User: The target is an HPr family phosphocarrier protein from Varibaculum.

Target sequence: MRPKTAFIIVSQSQTLARGVCEVVATLAPEVIVEPCGCHDEGLGTASQIVTTKVSELMEKMAEQDAIILMADFGAARLACQQVITDLGERSLRLGRGPLIEGTAAGAVAAAQGADLAEVLRSISAAAQFFPDEDAADILPPAPAMDPLAPRTVVYGGAEPLSARPAARLARIATGFDAQVTINDIDAGSVLALMGLKVQPGAELRIAAEGAESRRALDAVEAELSAPNAPESQEIATRQQAEPQAAGQPGEALDHTASAELIKRIGVGPLPVSLEK

Starting binder: SDYEEGLEEMRRRMREAGGYDLDDADPDDLRLVIKDYVEMKRIVRRNPGNEELIKETEELFEEIVDWFLDEVLGV

Structure prediction before any mutation:
Amino acid sequence: MRPKTAFIIVSQSQTLARGVCEVVATLAPEVIVEPCGCHDEGLGTASQIVTTKVSELMEKMAEQDAIILMADFGAARLACQQVITDLGERSLRLGRGPLIEGTAAGAVAAAQGADLAEVLRSISAAAQFFPDEDAADILPPAPAMDPLAPRTVVYGGAEPLSARPAARLARIATGFDAQVTINDIDAGSVLALMGLKVQPGAELRIAAEGAESRRALDAVEAELSAPNAPESQEIATRQQAEPQAAGQPGEALDHTASAELIKRIGVGPLPVSLEK
Amino acid sequence: SDYEEGLEEMRRRMREAGGYDLDDADPDDLRLVIKDYVEMKRIVRRNPGNEELIKETEELFEEIVDWFLDEVLGV
């Protein structure tokens, strides 16, 4: 009996994606697990690469089969979220768990005949390799905000939510590891936002789900309350300025012993002196 | 696919607007306009005969294209 859930491993490194596939193949060889390197050189968008891979795999699978995207971090994760939003397929889901341990747990569950919901739960349960105390040390949960935290925001723009302000809002909403809605429609869709015909002073209900849901709601609320506010311009300016200033402050080199690690992590778009 | 069709459509419009290529656009802006092209096509397919909705949807999409092209041109 063929498993009805397949996996795509999305990473900026094709070698890493293939490595995950190799590990999982030893545990669940009957489950389709395919690599998707989304290196952004020359093309500029990882989401297009992921979309192509999903479409190709869907052509090989039955209509009822499911595809789970597993991403490592950063741009790869954002690309997966965007593709899921763009395609809107109920059977295309993001695995919310650690890349290797989650894929392994999910694939083993799929091989045993688990349905999509069970596979997704197995992926999330693999997070037990990451102690809960680390999460609590970083930021205590905001339990009053979690499943109960849709917000009401009054649209503070001076003009209707037309193409330009809607596109700005969609850019903000899609910049987080979260799915954001406004009046139950996808805030990442400029077309849908314009279709709401939002007028100055309208009350809007916003909600978000995902790892960065609170940050996403804060940013969307701020933009809706005061479009073109200095905060929005300051955020764009800060993104542009901070990478440029990092090498100039002449910081005391407190982490000079870590200079090789910093080069290895990847410093912006330039090829650092990292040999490989 | 509607996604690939959208890329081709934006490539055509960028060329007509000033000989620009897809690489000249901000990739985030391009992603937004392609997503809306796909959604517009879905709305049109799901609502045959609803001429008012189809016309409104296509008009809204044209406003989005105008915004997108303005961003490419730096206006």

Advisor: All the structures and binding outcomes here are computed predictions, not measurements.

User: What happens with histidine in place of the binder's Leu30?

Advisor: The modelled interface deteriorates, so the starting design remains the incumbent. Neither side chain at this helix 2 position has a lasting contact with the target, although the binder shifts and its Asp29 now rests against target Arg171. The contacts don't explain the loss; leucine may help support the binder's own fold.

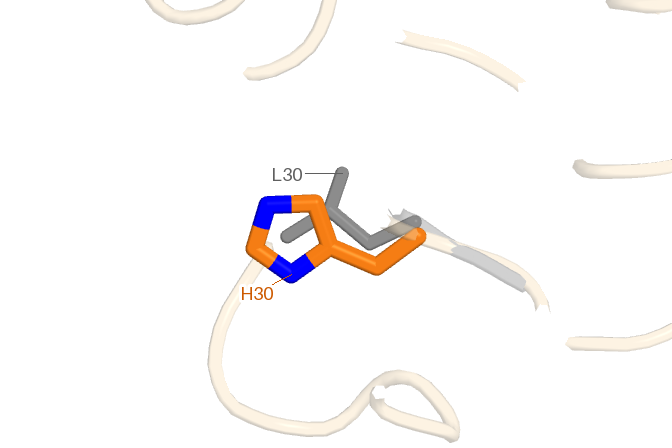
Histidine in place of Leu30, with the old side chain gray and the new orange; target residues, otherwise blue, are too distant to appear. These views use one predicted model apiece and draw its polar contacts as dashes; the text goes by what most predictions agree on, which may be fewer bonds.

User: And alanine in place of Lys35, also in helix 2?

Advisor: This edit is predicted to diminish binding, and Lys35 stays. The lysine forms a salt bridge with target Asp186 and a hydrogen bond to the backbone of target Gly188. Alanine has neither the charge nor the reach for these, which probably accounts for the loss, even though binder Trp67 picks up target Ala163 in the altered pose.

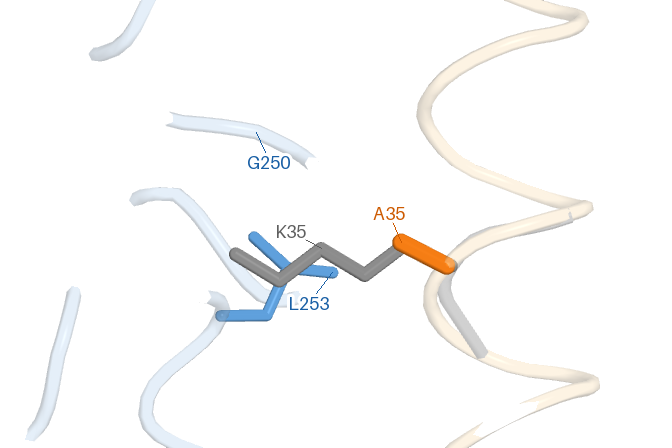
Alanine in place of Lys35, with target Gly250 and Leu253.

User: What about glutamine in place of Arg31 together with asparagine in place of Asp36?

Advisor: Predicted binding is essentially unchanged, so the incumbent stands. In helix 2, Gln31 gives up arginine's glancing contact with target Gln82. Asn36 still lies against target Val190 and Leu191 and hydrogen-bonds to their backbone, but loses aspartate's bond to target Ser189. As the binder moves, its Glu39 bonds to that serine and its Leu32 reaches target Ala167, which may compensate.

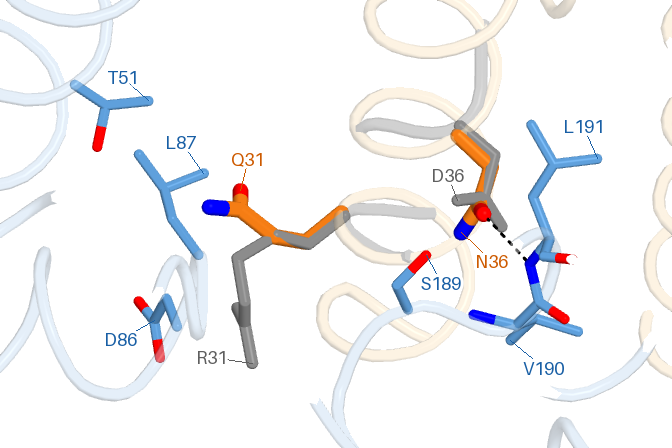
Glutamine in place of Arg31 and asparagine in place of Asp36, with target Asp86, Ser189, Val190 and Leu191.

User: In helix 3, how does a variant fare with arginine in place of Glu56 and phenylalanine in place of Leu60?

Advisor: The modelled interface deteriorates sharply, and neither edit is kept. In the incumbent, Glu56 pairs with target Lys197, while Leu60 nestles against target Leu191 and Met194. The variant cannot be placed reliably, so its contacts are unknown. Arginine could repel the lysine and the ring could crowd the hydrophobic patch, but their effects can't be separated.

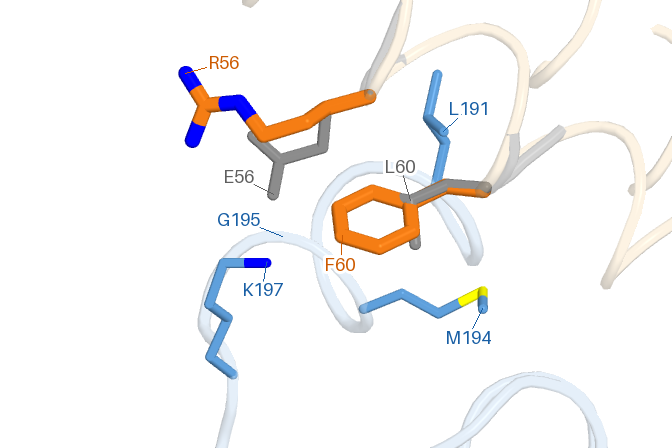
Arginine in place of Glu56 and phenylalanine in place of Leu60, with target Leu191, Met194, Gly195 and Lys197.

User: What does glutamate in place of Asp26 do?

Advisor: It is predicted to diminish binding greatly, so Asp26 stays. From the loop before helix 2, the aspartate makes a salt bridge with target Arg171, whereas glutamate finds no stable partner. The binder shifts, and its Asp28 and Leu32 lose that arginine too. Since the charge is the same, the site seems sensitive to side-chain length.

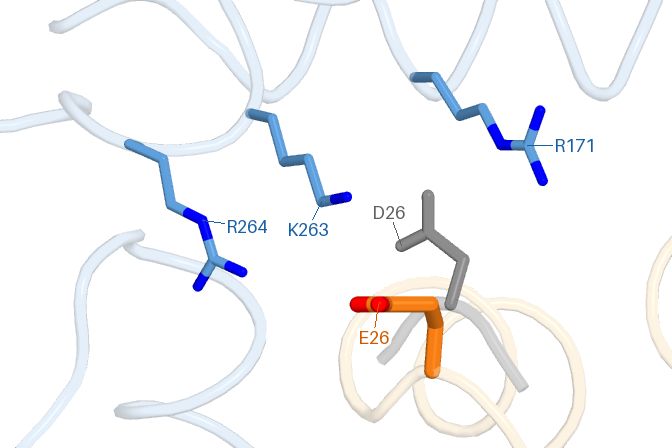
Glutamate in place of Asp26, with target Arg171, Lys263 and Arg264.

User: How about tryptophan in place of Asp28 and tyrosine in place of Leu32?

Advisor: The modelled interface deteriorates severely, leaving the incumbent as it is. On helix 2, Asp28 lies along target Arg171 and pairs with its charge, and Leu32 fits among target Ala170, Arg171 and Val190. No dependable pose emerges for the variant. Lost charge, excess aromatic bulk or both could be responsible.

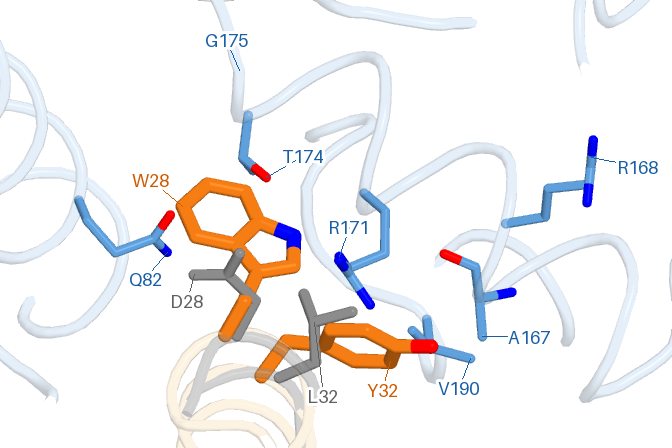
Tryptophan in place of Asp28 and tyrosine in place of Leu32, with target Ala167, Arg168, Arg171 and Val190.

User: And tyrosine in place of Asp29 with arginine in place of Lys35?

Advisor: Together they are predicted to diminish binding substantially, and both are dropped. The original helix 2 residues form salt bridges, Asp29 with target Arg171 and Lys35 with target Asp186. Tyrosine removes a negative charge, while arginine keeps a positive one in a different shape. Either might matter, but the variant's placement is too uncertain to read contacts from.

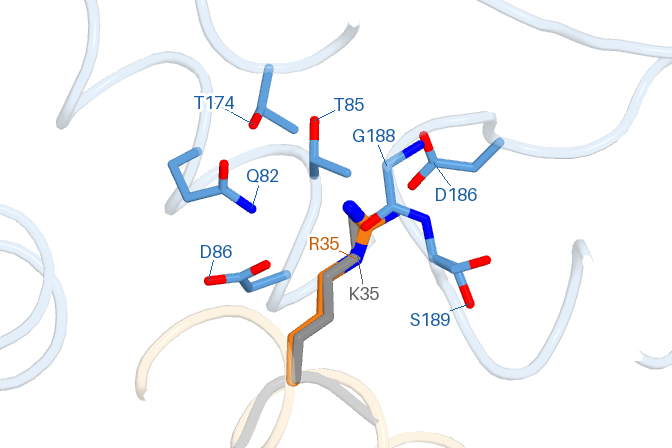
Arginine in place of Lys35, with target Asp186, Gly188 and Ser189.

User: What comes of threonine in place of Val75, at the binder's end?

Advisor: The modelled interface holds about level, and Val75 is retained. Valine only grazes target Arg164, and threonine makes no persistent contact in the shifted pose. This terminal residue appears to contribute little.

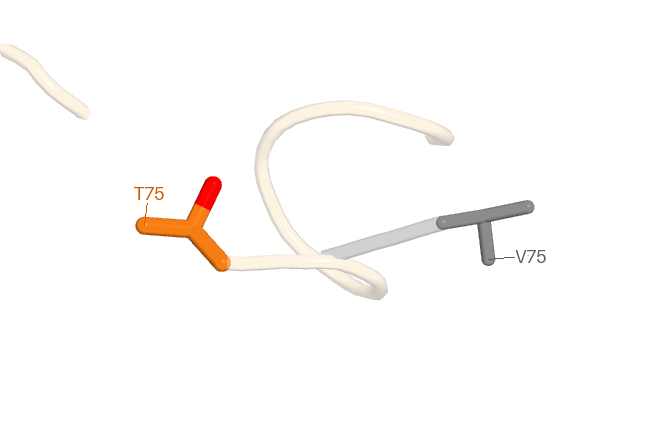
Threonine in place of Val75, with no target residue near enough to draw.

User: What about lysine in place of Arg31, along with asparagine in place of Asp36?

Advisor: This pair is predicted to diminish binding greatly and is not carried forward. Lys31 brushes target Gln244 instead of Gln82. Asn36 again holds target Val190 and Leu191 while binder Glu39 takes over target Ser189, but this time the shift separates binder Asp28 from target Arg171. The earlier Asn36 variant differs only in having Gln31, which implicates lysine in this setting, perhaps through that broken salt bridge.

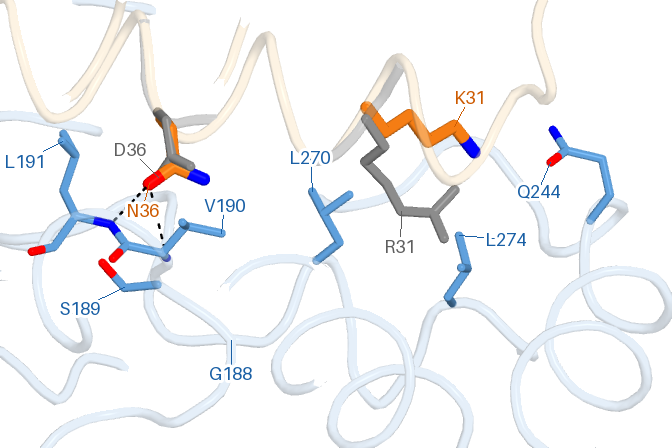
Lysine in place of Arg31 and asparagine in place of Asp36, with target Ser189, Val190, Leu191 and Gln244.

User: How does the binder fare with lysine in place of Glu4 and threonine in place of Glu39?

Advisor: The modelled interface improves, and this variant becomes the incumbent. Position 4, in helix 1, has no lasting target contact with either residue. In helix 2, Thr39 keeps glutamate's packing against target Leu191 and adds target Ile265, while binder Leu53 meets target Glu260. Threonine's methyl group may suit its nonpolar neighbours, but neither edit can be credited alone.

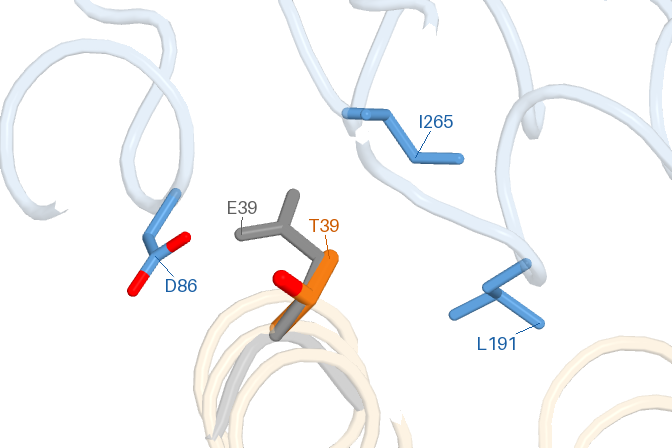
Threonine in place of Glu39, with target Asp86, Leu191 and Ile265.

User: What happens with alanine in place of Asp36?

Advisor: It is predicted to boost binding, so Ala36 joins Lys4 and Thr39 in the incumbent. Aspartate's hydrogen bonds to target Ser189 and the backbone of Val190 and Leu191 disappear, leaving only a light touch on Leu191. The binder also moves, parting its Thr39 from target Ile265 and its Asn47 from target Arg264. These losses don't explain the gain. Possibly, stripping water from a charged group beside hydrophobic residues costs more than its hydrogen bonds repay.

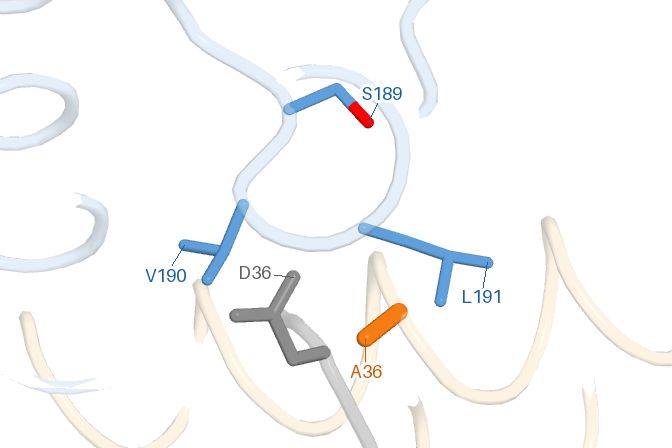
Alanine in place of Asp36, with target Ser189, Val190 and Leu191.

User: And glutamate in place of Thr39, restoring the starting residue?

Advisor: The modelled interface improves, and the incumbent now carries Glu39 alongside Lys4 and Ala36. The pose adjusts, and threonine's packing against target Leu191 gives way to a hydrogen bond from glutamate to target Ser189. That bond also appears in both Asn36 variants, suggesting that removing Asp36 frees the serine. The better residue at position 39 may therefore depend on its neighbour one helical turn away.

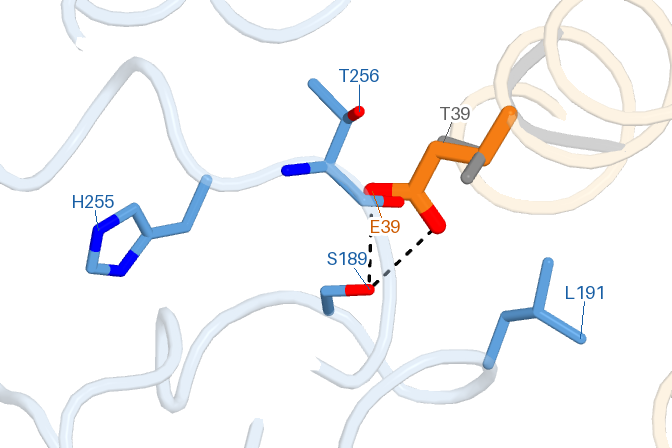
Glutamate in place of Thr39, with target Ser189, Leu191, His255 and Thr256.

User: What about histidine in place of Tyr3 and isoleucine in place of Arg31?

Advisor: These edits are predicted to diminish binding, and neither is adopted. In the shifted pose, His3 on helix 1 skims target Gln82, where tyrosine has no regular contact. Ile31 loses arginine's faint contacts with target Gln82 and Asp86. Such marginal changes don't clearly explain the result or single out either edit.

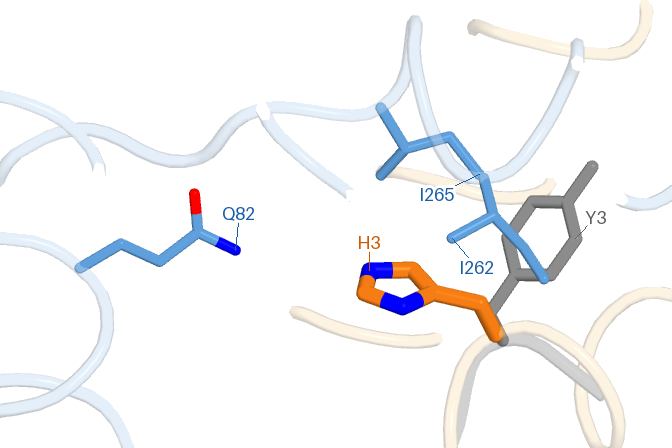
Histidine in place of Tyr3, with target Gln82, Ile262 and Ile265.

User: What does lysine in place of Glu63 do in helix 3?

Advisor: Predicted binding stays much the same, so the incumbent keeps Glu63. Both side chains lean on target Met194, and binder Thr57 gains contact with target Leu191 as the pose changes. Tolerance of the reversed charge suggests that the side chain's hydrocarbon stretch matters more here than its tip.

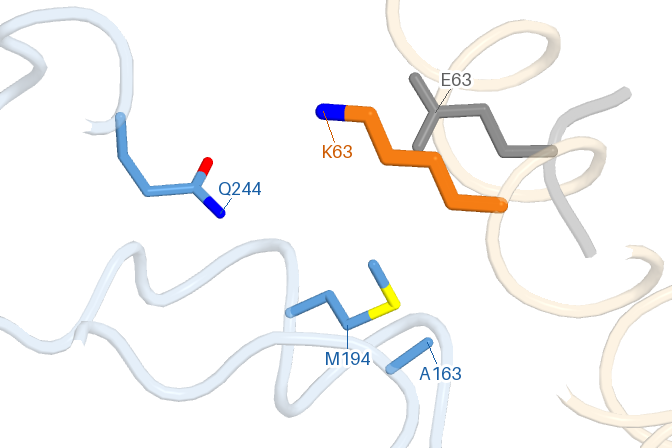
Lysine in place of Glu63, with target Ala163, Met194 and Gln244.

User: And phenylalanine in place of Leu53, in the same helix?

Advisor: There is no appreciable change in the modelled interface, and Leu53 stays. Leucine sits against target Leu261, whereas phenylalanine has no consistent partner, and binder Thr57 again meets target Leu191. Either the exchange balances out or the leucine's contact counts for little.

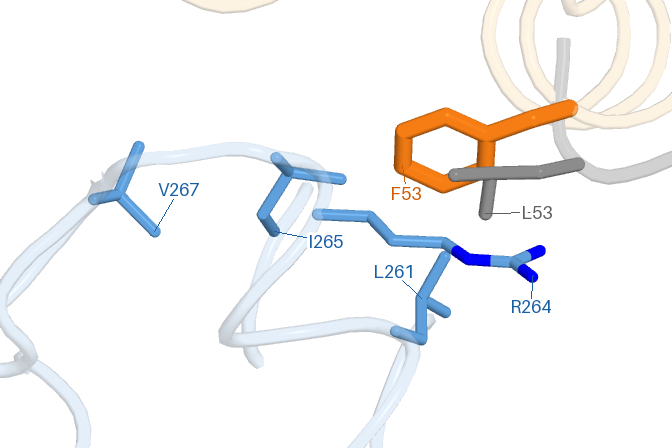
Phenylalanine in place of Leu53, with target Leu261, Arg264, Ile265 and Val267.

User: Which design comes out best overall?

Advisor: It is the incumbent with lysine in place of Glu4 and alanine in place of Asp36, position 39 having returned to glutamate. Its modelled interface improves greatly on the start and is predicted with confidence.

Final binder: SDYKEGLEEMRRRMREAGGYDLDDADPDDLRLVIKAYVEMKRIVRRNPGNEELIKETEELFEEIVDWFLDEVLGV

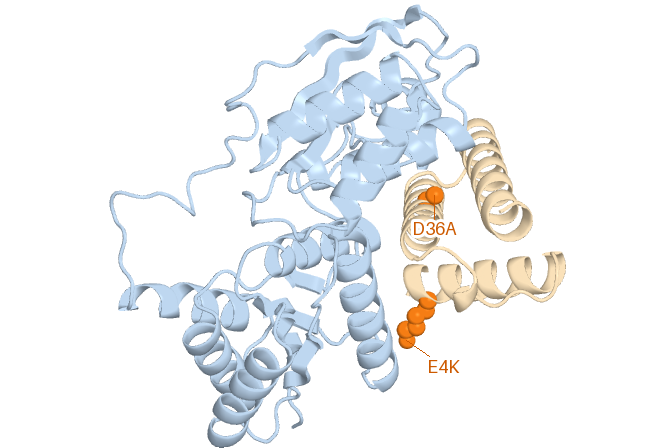
The final complex, with the target pale blue, the binder pale orange, and the binder's Lys4 and Ala36 side chains as orange spheres.

User: What does this target want from a binder?

Advisor: The predictions favor a hydrophobic centre bordered by complementary charges. The binder's Leu32, Leu60 and Ile64 cover target Val190, Leu191 and Met194, and its Trp67 lies against target Ala163, Arg164 and Ala167. Around them, binder Asp26, Asp28 and Asp29 engage target Arg171, Lys35 pairs with target Asp186, Glu56 with target Lys197, and Asp70 and Glu71 with target Arg164. Single edits support the short acid at 26 and the lysine at 35; the rest is inferred from paired edits or contacts alone.

Beside target Val190 and Leu191, the predictions favor a small, uncharged alanine at binder position 36, with glutamate at 39 reaching target Ser189. Binder positions 53, 63 and 75 tolerate the substitutions tried, and Lys4 is never tested alone. The predictions argue against lengthening Asp26, trimming Lys35, or combining bulky aromatics at 32 or 60 with the loss of a nearby acid. They also favor keeping Leu30 and treating Arg31 cautiously, although neither has much contact with the target.